The target was the MD-2-related lipid-recognition domain-containing protein of Plectus sambesii, taken as the following sequence: MFRLALTAALLAVAYSFPAISKATCAYPNNTDTAINFFNCAPDAIQVQTVTVTDDSGASNYPIDLKKPINLNLKSYDSGADYVADLVNVKLYEFTSGWLDSTCSWHGIPTFGMLDGINGCTFADNCPLNHGDLNLDIKLDLTKYAPILALLAGDKAYEIEVHMLDNNPGSSKEEIACVVTQLRFIK

The starting design was a 70-residue minibinder: MDFDFDFDEKDDDKAEFNIRMTIILILSGRKEEGKKLLKKYSDEKLKKIRDSFTPDQKEAFDTAIEIINE

In silico complex, binder last:
């Protein structure tokens, strides 16, 4: 009796269809065709436009992380002049959970290693002066190729950037909060 | 999934960020790739970069080093 029940259960498992293809999440916020961005706090620096180009000035999307990328942020600083800033980065992937087929933003663990980055050297963005502020950030993506393995192919990713005041004597208050949602070429 | 890096050990700005990224790789379970990448840096450079980290980041760095030396 018990062996026949086990045999029937094993046959039912063997008749299971091929491994269920996980439904690919749709690209949120039109990130299949364009960058989406927004300011995530009412901070002193507000980003007005985000443009991504290669070294020839061509706009390419989805973004090829194997090539140099120029990020051009047109912004306005309603606060002080900032001679220095610190940068904190959070990363998310738009995917489904193991037990939940609903697609949502899931945090990619960074173990605190993307906190307290010197914005002056990393982004070559200092000083950050009051008024119209054009932030030109060059990413040498040949030096960041291992992050591609963490970014798991054809999905939408979110990069959440917090900039902190690092003027002498500052309380490290947040001066910018920008979310960028985008798609990379595999 | 090996990635080819062209590390310039003398480019200190790129070295710091690449080491941060390599610690993330190791702690995410990619220890063989991370070990290969850290071997491109001298012990002196690694110590200098580690000494610039916060206490929590030093703990993450040291944990990653333990993992690749097991």
């Amino acid at each position: 009796m018990f062996r026949l029940a086990l045999t029937a259960a094993l046959l039912a498992v063997a008749y299971s269809f091929p491994a269920i293809s996980k439904a690919t999440c749709a690209y949120p916020n039109n990130t299949d065709t364009a960058i989406n961005f927004f300011n995530c706090a009412p901070d002193a620096i507000q980003v007005q436009t985000v443009t991504v180009t290669d070294d020839s000035g061509a706009s390419n999307y989805p973004i090829d992380l194997k090539k140099p990328i120029n990020l051009n942020l047109k912004s306005y600083d309603s606060g002080a002049d900032y001679v220095a800033d610190l940068v904190n980065v959070k990363l998310y992937e738009f995917t489904s959970g193991w037990l939940d087929s609903t697609c949502s933003w899931h945090g990619i663990p960074t173990f605190g290693m993307l906190d307290g980055i010197n914005g002056c050297t990393f982004a070559d963005n200092c000083p950050l002066n009051h008024g119209d502020l054009n932030l030109d950030i060059k990413l040498d993506l040949t030096k960041y190729a291992p992050i591609l393995a963490l970014l798991a192919g054809d999905k939408a990713y979110e990069i959440e950037v917090h900039m902190l005041d690092n003027n002498p004597g500052s309380s490290k208050e947040e001066i910018a909060c920008v979310v960028t949602q985008l798609r990379f070429i595999k | 999934m090996d990635f080819d890096f062209d590390f310039d050990e003398k480019d200190d700005d790129k070295a710091e960020f690449n080491i941060r990224m390599t610690i993330i790789l190791i702690l995410s379970g990619r220890k063989e790739e991370g070990k290969k990448l850290l071997k491109k840096y001298s012990d002196e450079k690694l110590k200098k970069i580690r000494d610039s980290f916060t206490p929590d980041q030093k703990e993450a760095f040291d944990t990653a080093i333990e993992i690749i030396n097991e």

The site comprised a largely hydrophobic target loop, from T110 to D115, and helical surfaces around T121, F122, Y144 and I147. The binder's first helix lay across it, with F17 against target F122 and Y144, M21 against I147, and I24 and L27 against the loop. Binder R20 and Q57 hydrogen-bonded to the loop's backbone and, with I23 and F53, surrounded target M113. All structures and outcomes described here were computed, not measured.

The first mutant, D to N at position 11, was expected to leave binding as it was. In a binder loop, D11 had made no stable contact, whereas the neutral asparagine hydrogen-bonded to the backbone of target G97 in a different pose. The new bond brought no evident advantage, and the starting design remained the running best.

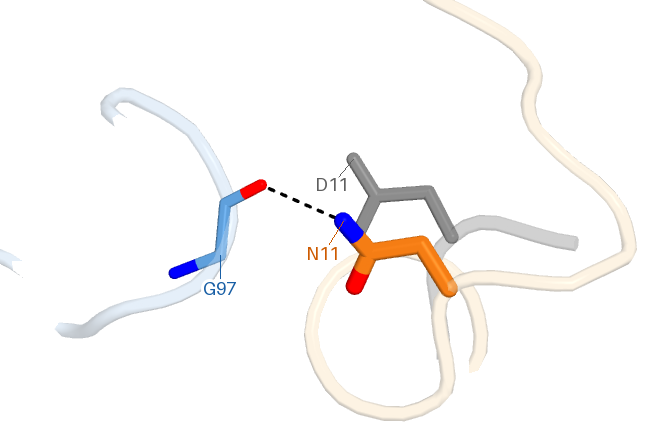
D to N at position 11 near target G97, with the old binder laid onto the new pose, the old side chain in gray, the new in orange and target residues in blue. Here and below, any dashes link polar atoms that lie close in one sampled model; the text counts only contacts that most of the models share.

With I to T at position 24, affinity was estimated to be lower than that of the running best. From the first helix, I24 had rested on target T110, M113 and L114, and the mutant could not be placed reliably. Threonine is smaller and carries a hydroxyl, which probably suited this nonpolar patch poorly.

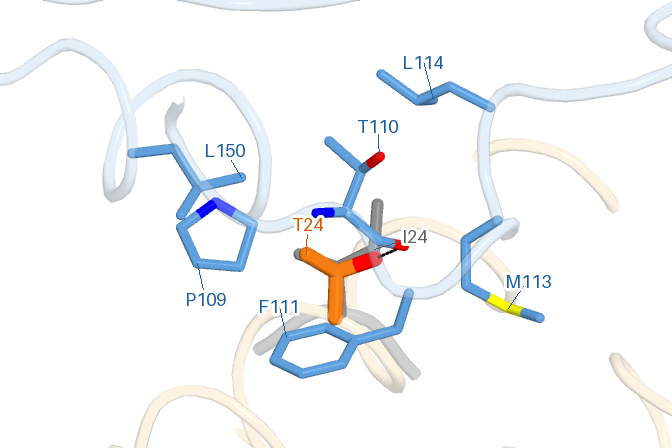
I to T at position 24, with target T110, M113, L114 and neighbouring residues.

A mutant combining K to L at position 14, R to M at 20, R to N at 30 and Q to E at 57 was predicted to be a far worse binder. No dependable pose emerged. Binder K14 and R30 had only grazed the target, but R20 had hydrogen-bonded to the backbone of target M113 and D115, and Q57 to that of G112 and D115. Neither methionine nor glutamate can ordinarily donate such bonds, a plausible cause, although the substitutions could not be separated.

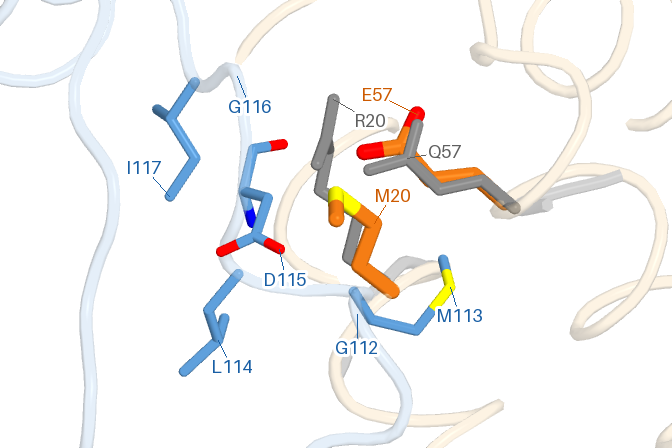
R to M at position 20 and Q to E at 57, laid onto the earlier pose beside target G112 to I117.

Against the running best, a mutant with K to F at position 14, N to F at 18, M to A at 21 and I to F at 24 bound far more weakly in the model. Its placement was again uncertain. Binder K14 and N18 had been peripheral, while M21 had covered target I147 and I24 the loop. Shortening one core side chain and enlarging the other may have spoiled the fit, but no single substitution could be blamed.

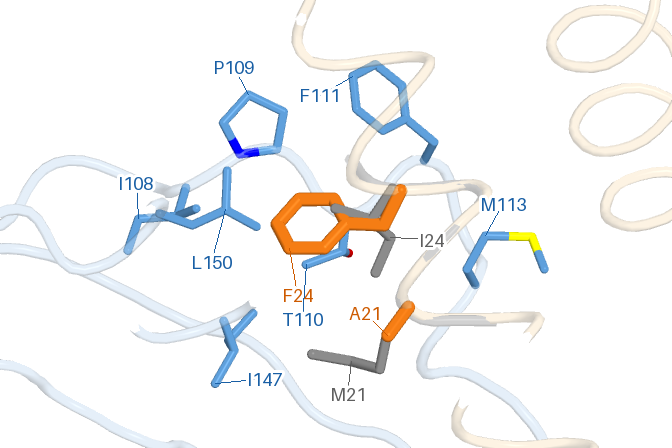
I to F at position 24 and M to A at 21, laid onto the earlier pose with target residues including T110, M113 and I147.

Together, I to V at position 24, L to F at 25, L to E at 27 and F to D at 53 were expected to weaken binding greatly. The complex could not be modelled with confidence. Besides trimming I24 and enlarging L25, which had brushed target P146, the set placed carboxylates where L27 had met target F111 and F53 had met M113. Burying charges against these nonpolar groups was one likely cost.

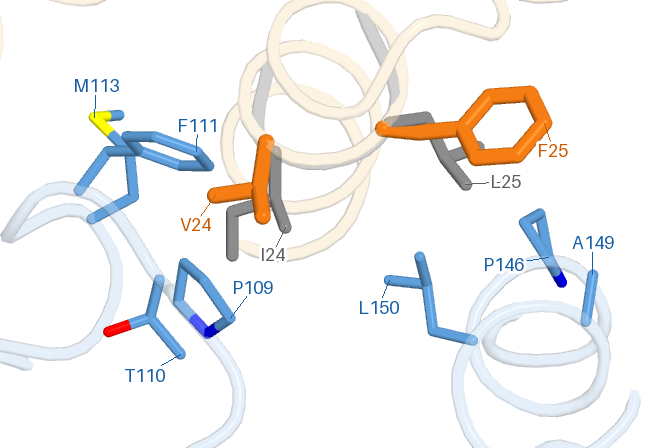
I to V at position 24 and L to F at 25, laid onto the earlier pose with target residues including T110, M113 and P146.

For Q to R at position 57, the estimated affinity fell far below that of the running best. The glutamine, in the fourth helix, had lain against target M113 while bonding to the backbone of G112 and D115, and no reliable pose survived its replacement. Arginine also donates hydrogen bonds, so the length and geometry of the amide presumably mattered.

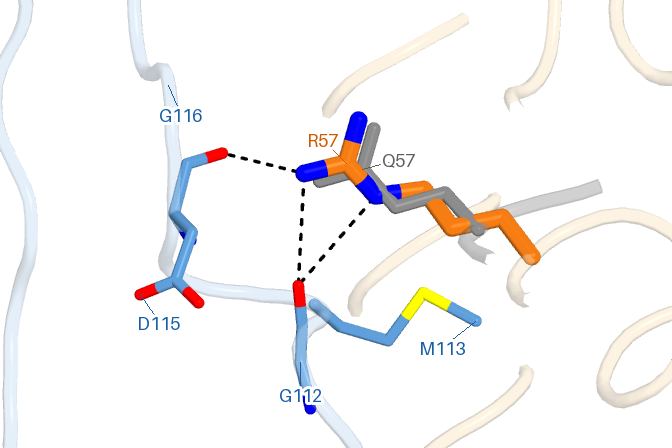
Q to R at position 57, with target G112, M113, D115 and G116.

R to W at position 20 gave what was probably a much worse binder, according to the prediction. This mutant also lacked a trustworthy pose. A rigid indole with a single donor seemed unable to replace arginine, which had both lain along target M113 and reached the backbone of M113 and D115.

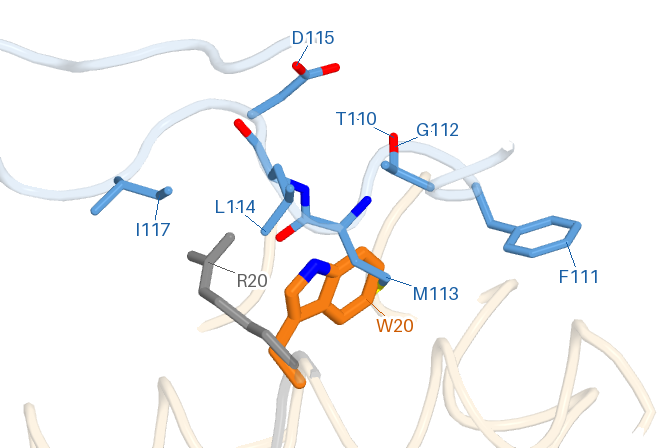
R to W at position 20, laid onto the earlier pose beside target T110 to D115 and I117.

Compared with the running best, the mutant with N to W at position 18 was modelled as binding more tightly. Where the asparagine had skimmed target Y144, the tryptophan extended from the first helix over L141, Y144 and I147. The pose shifted, bringing binder F7 onto target Y144, R20 onto I117 and L25 onto I147. Broader hydrophobic burial was the likely benefit, and this mutant became the running best.

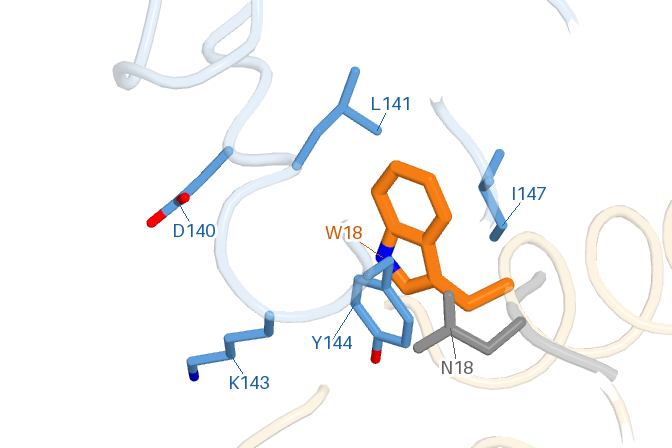
N to W at position 18, with target D140, L141, K143, Y144 and I147.

R to Y at position 30 was expected to make little difference to binding. Both side chains reached from a binder loop to target A149, whose methyl group offered a ring little surface. A hydrogen bond appeared between binder D13 and target T121, but the substitution was not retained.

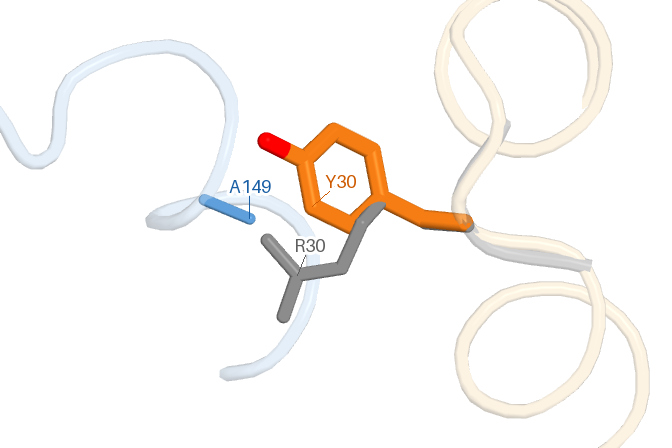
R to Y at position 30, with target A149.

The affinity of the mutant with Q to M at position 57 was estimated to be lower than that of the running best. Methionine preserved the contact with target M113 but lost the backbone hydrogen bonds to G112 and D115. Together with the arginine result, this suggested that the position needed a precisely placed polar group.

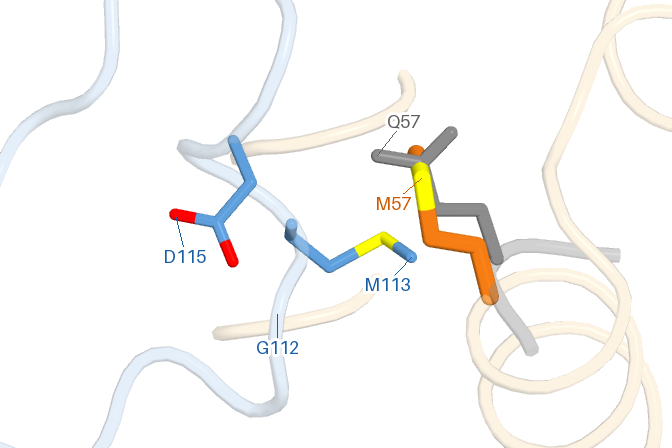
Q to M at position 57, with target G112, M113 and D115.

L to I at position 27 was predicted to yield a poorer binder. Either isomer touched target F111, although binder L37 lost its contact with P146. Branching nearer the backbone may have altered the helix packing, but the contacts offered no clear explanation.

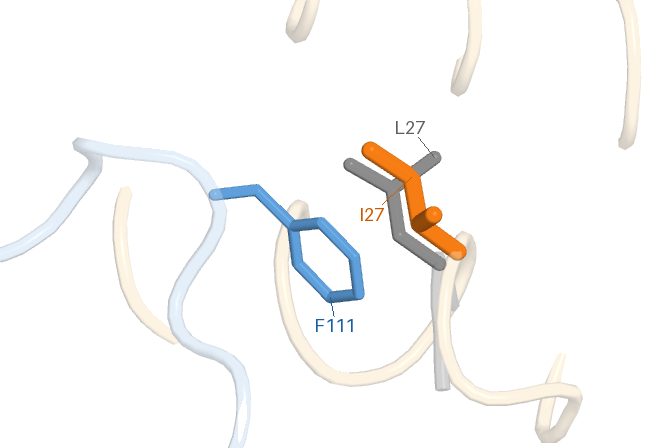
L to I at position 27, with target F111.

Relative to the running best, M to F at position 21 weakened modelled binding. The methionine had fitted against target L114 and I147, whereas the phenylalanine held no stable contact. In the shifted pose, binder F5 gained target Y144, but W18 lost I147 and L25 lost both P146 and I147. The space apparently accommodated a flexible chain better than a rigid ring.

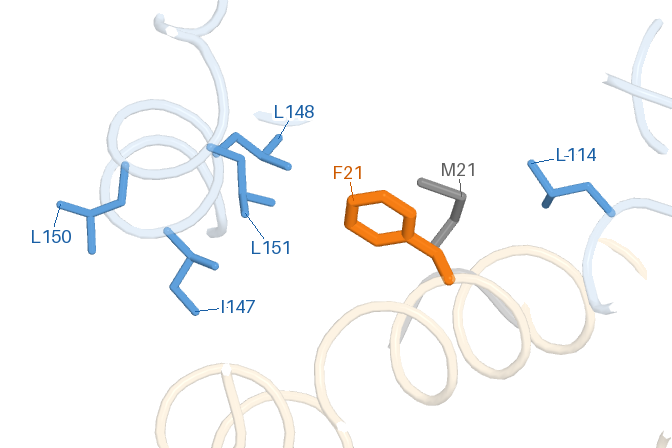
M to F at position 21, with target L114, I147, L148, L150 and L151.

S to W at position 28 was expected to improve binding. The serine, late in the first helix, had scarcely reached target P109, F111 and L150. Tryptophan lay against I108, F111 and L151 and hydrogen-bonded to the backbone of P109, seemingly filling a hydrophobic space that serine had left open. As the pose moved, binder D13 bonded to target N118 and E33 met I147, while W18 and M21 left I147 and R20 left I117. This mutant, carrying both tryptophans, became the running best.

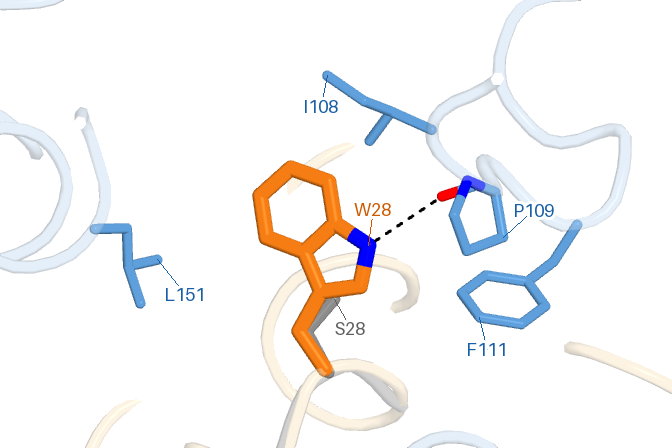
S to W at position 28, with the old binder laid onto the new pose beside target I108, P109, F111 and L151.

With W to V at position 18, estimated affinity dropped below that of the running best. The tryptophan had by then covered target D140, L141 and Y144, and its backbone had hydrogen-bonded to Y144. Valine kept only the packing against Y144, and a shift in pose removed the contacts of binder D13 with N118 and E33 with I147. The lost surface, with nothing to offset it, probably accounted for the decline.

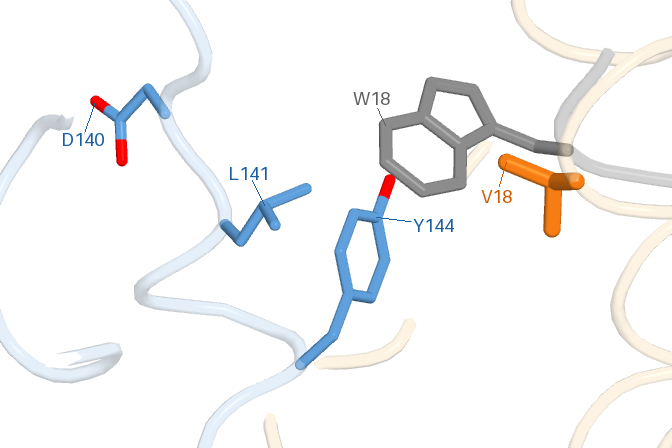
W to V at position 18, with target D140, L141 and Y144.

The combination of E to D at position 16, W to N at 18, R to Y at 30 and A to F at 60 was predicted to be a better binder. Position 16 made no lasting contact in either form, and the restored N18 only skimmed target Y144. However, Y30 now lay on target I147 and L151, and F60, in the fourth helix, on F111, where the earlier side chains had made only glancing contact. The pose shifted, and binder R20 regained target I117. The two rings may have compensated for the loss of W18, though no substitution could be credited alone, and Y30 had been neutral in an earlier background. This mutant became the running best.

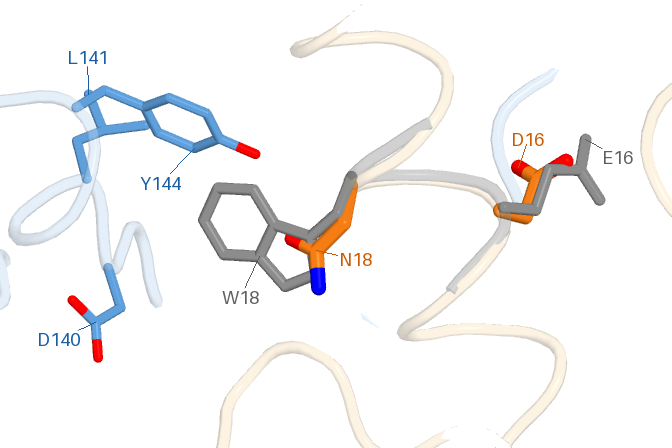
W to N at position 18 and E to D at 16, with target D140, L141 and Y144.

Set against the running best, the mutant with G to H at position 29 bound far more weakly in the model. The glycine had made no stable contact, while histidine touched target L151 and A152 and hydrogen-bonded to Y157 and the backbone of L151. The pose nevertheless moved, and binder R20 lost target I117. The added contacts did not explain the outcome; the loop following the first helix may have needed a backbone conformation accessible to glycine.

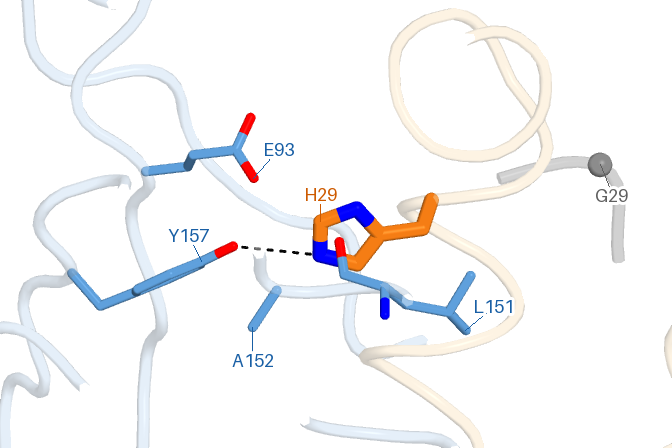
G to H at position 29, with the old binder laid onto the new pose beside target E93, L151, A152 and Y157.

The best design overall therefore differed from the start by E to D at position 16, S to W at 28, R to Y at 30 and A to F at 60. It was predicted to bind far better than the starting design, with a confidently modelled interface, and had this sequence: MDFDFDFDEKDDDKADFNIRMTIILILWGYKEEGKKLLKKYSDEKLKKIRDSFTPDQKEFFDTAIEIINE

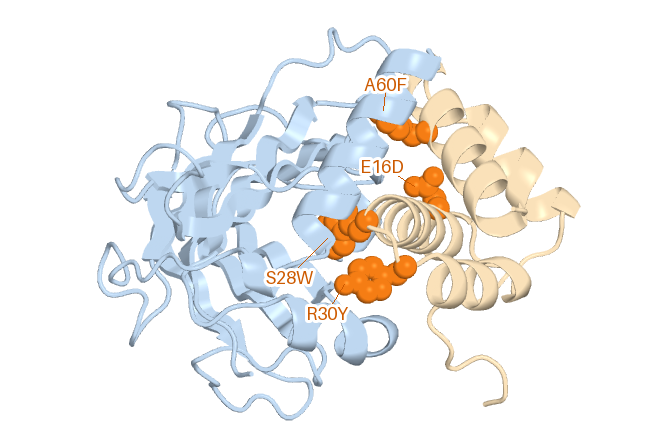
The final complex, with the target in pale blue, the binder in pale orange and the side chains that differ from the start as orange spheres.

Overall, the predictions favored a binder that gripped the backbone of target G112, M113 and D115 through R20 and Q57 and surrounded these bonds with well-fitted nonpolar groups. These included isoleucine at binder position 24 against the target loop, leucine at 27 against F111, flexible methionine at 21 and tryptophan at 28 among I108, F111 and L151. Aromatic rings at 30 and 60 were favored as part of a combination, whereas tryptophan at 18 helped in earlier backgrounds but proved dispensable in that combination. The predictions disfavored replacing R20 or Q57, a polar side chain at 24, a rigid ring at 21, isoleucine at 27 and histidine in place of G29, and probably also charges against target F111 and M113.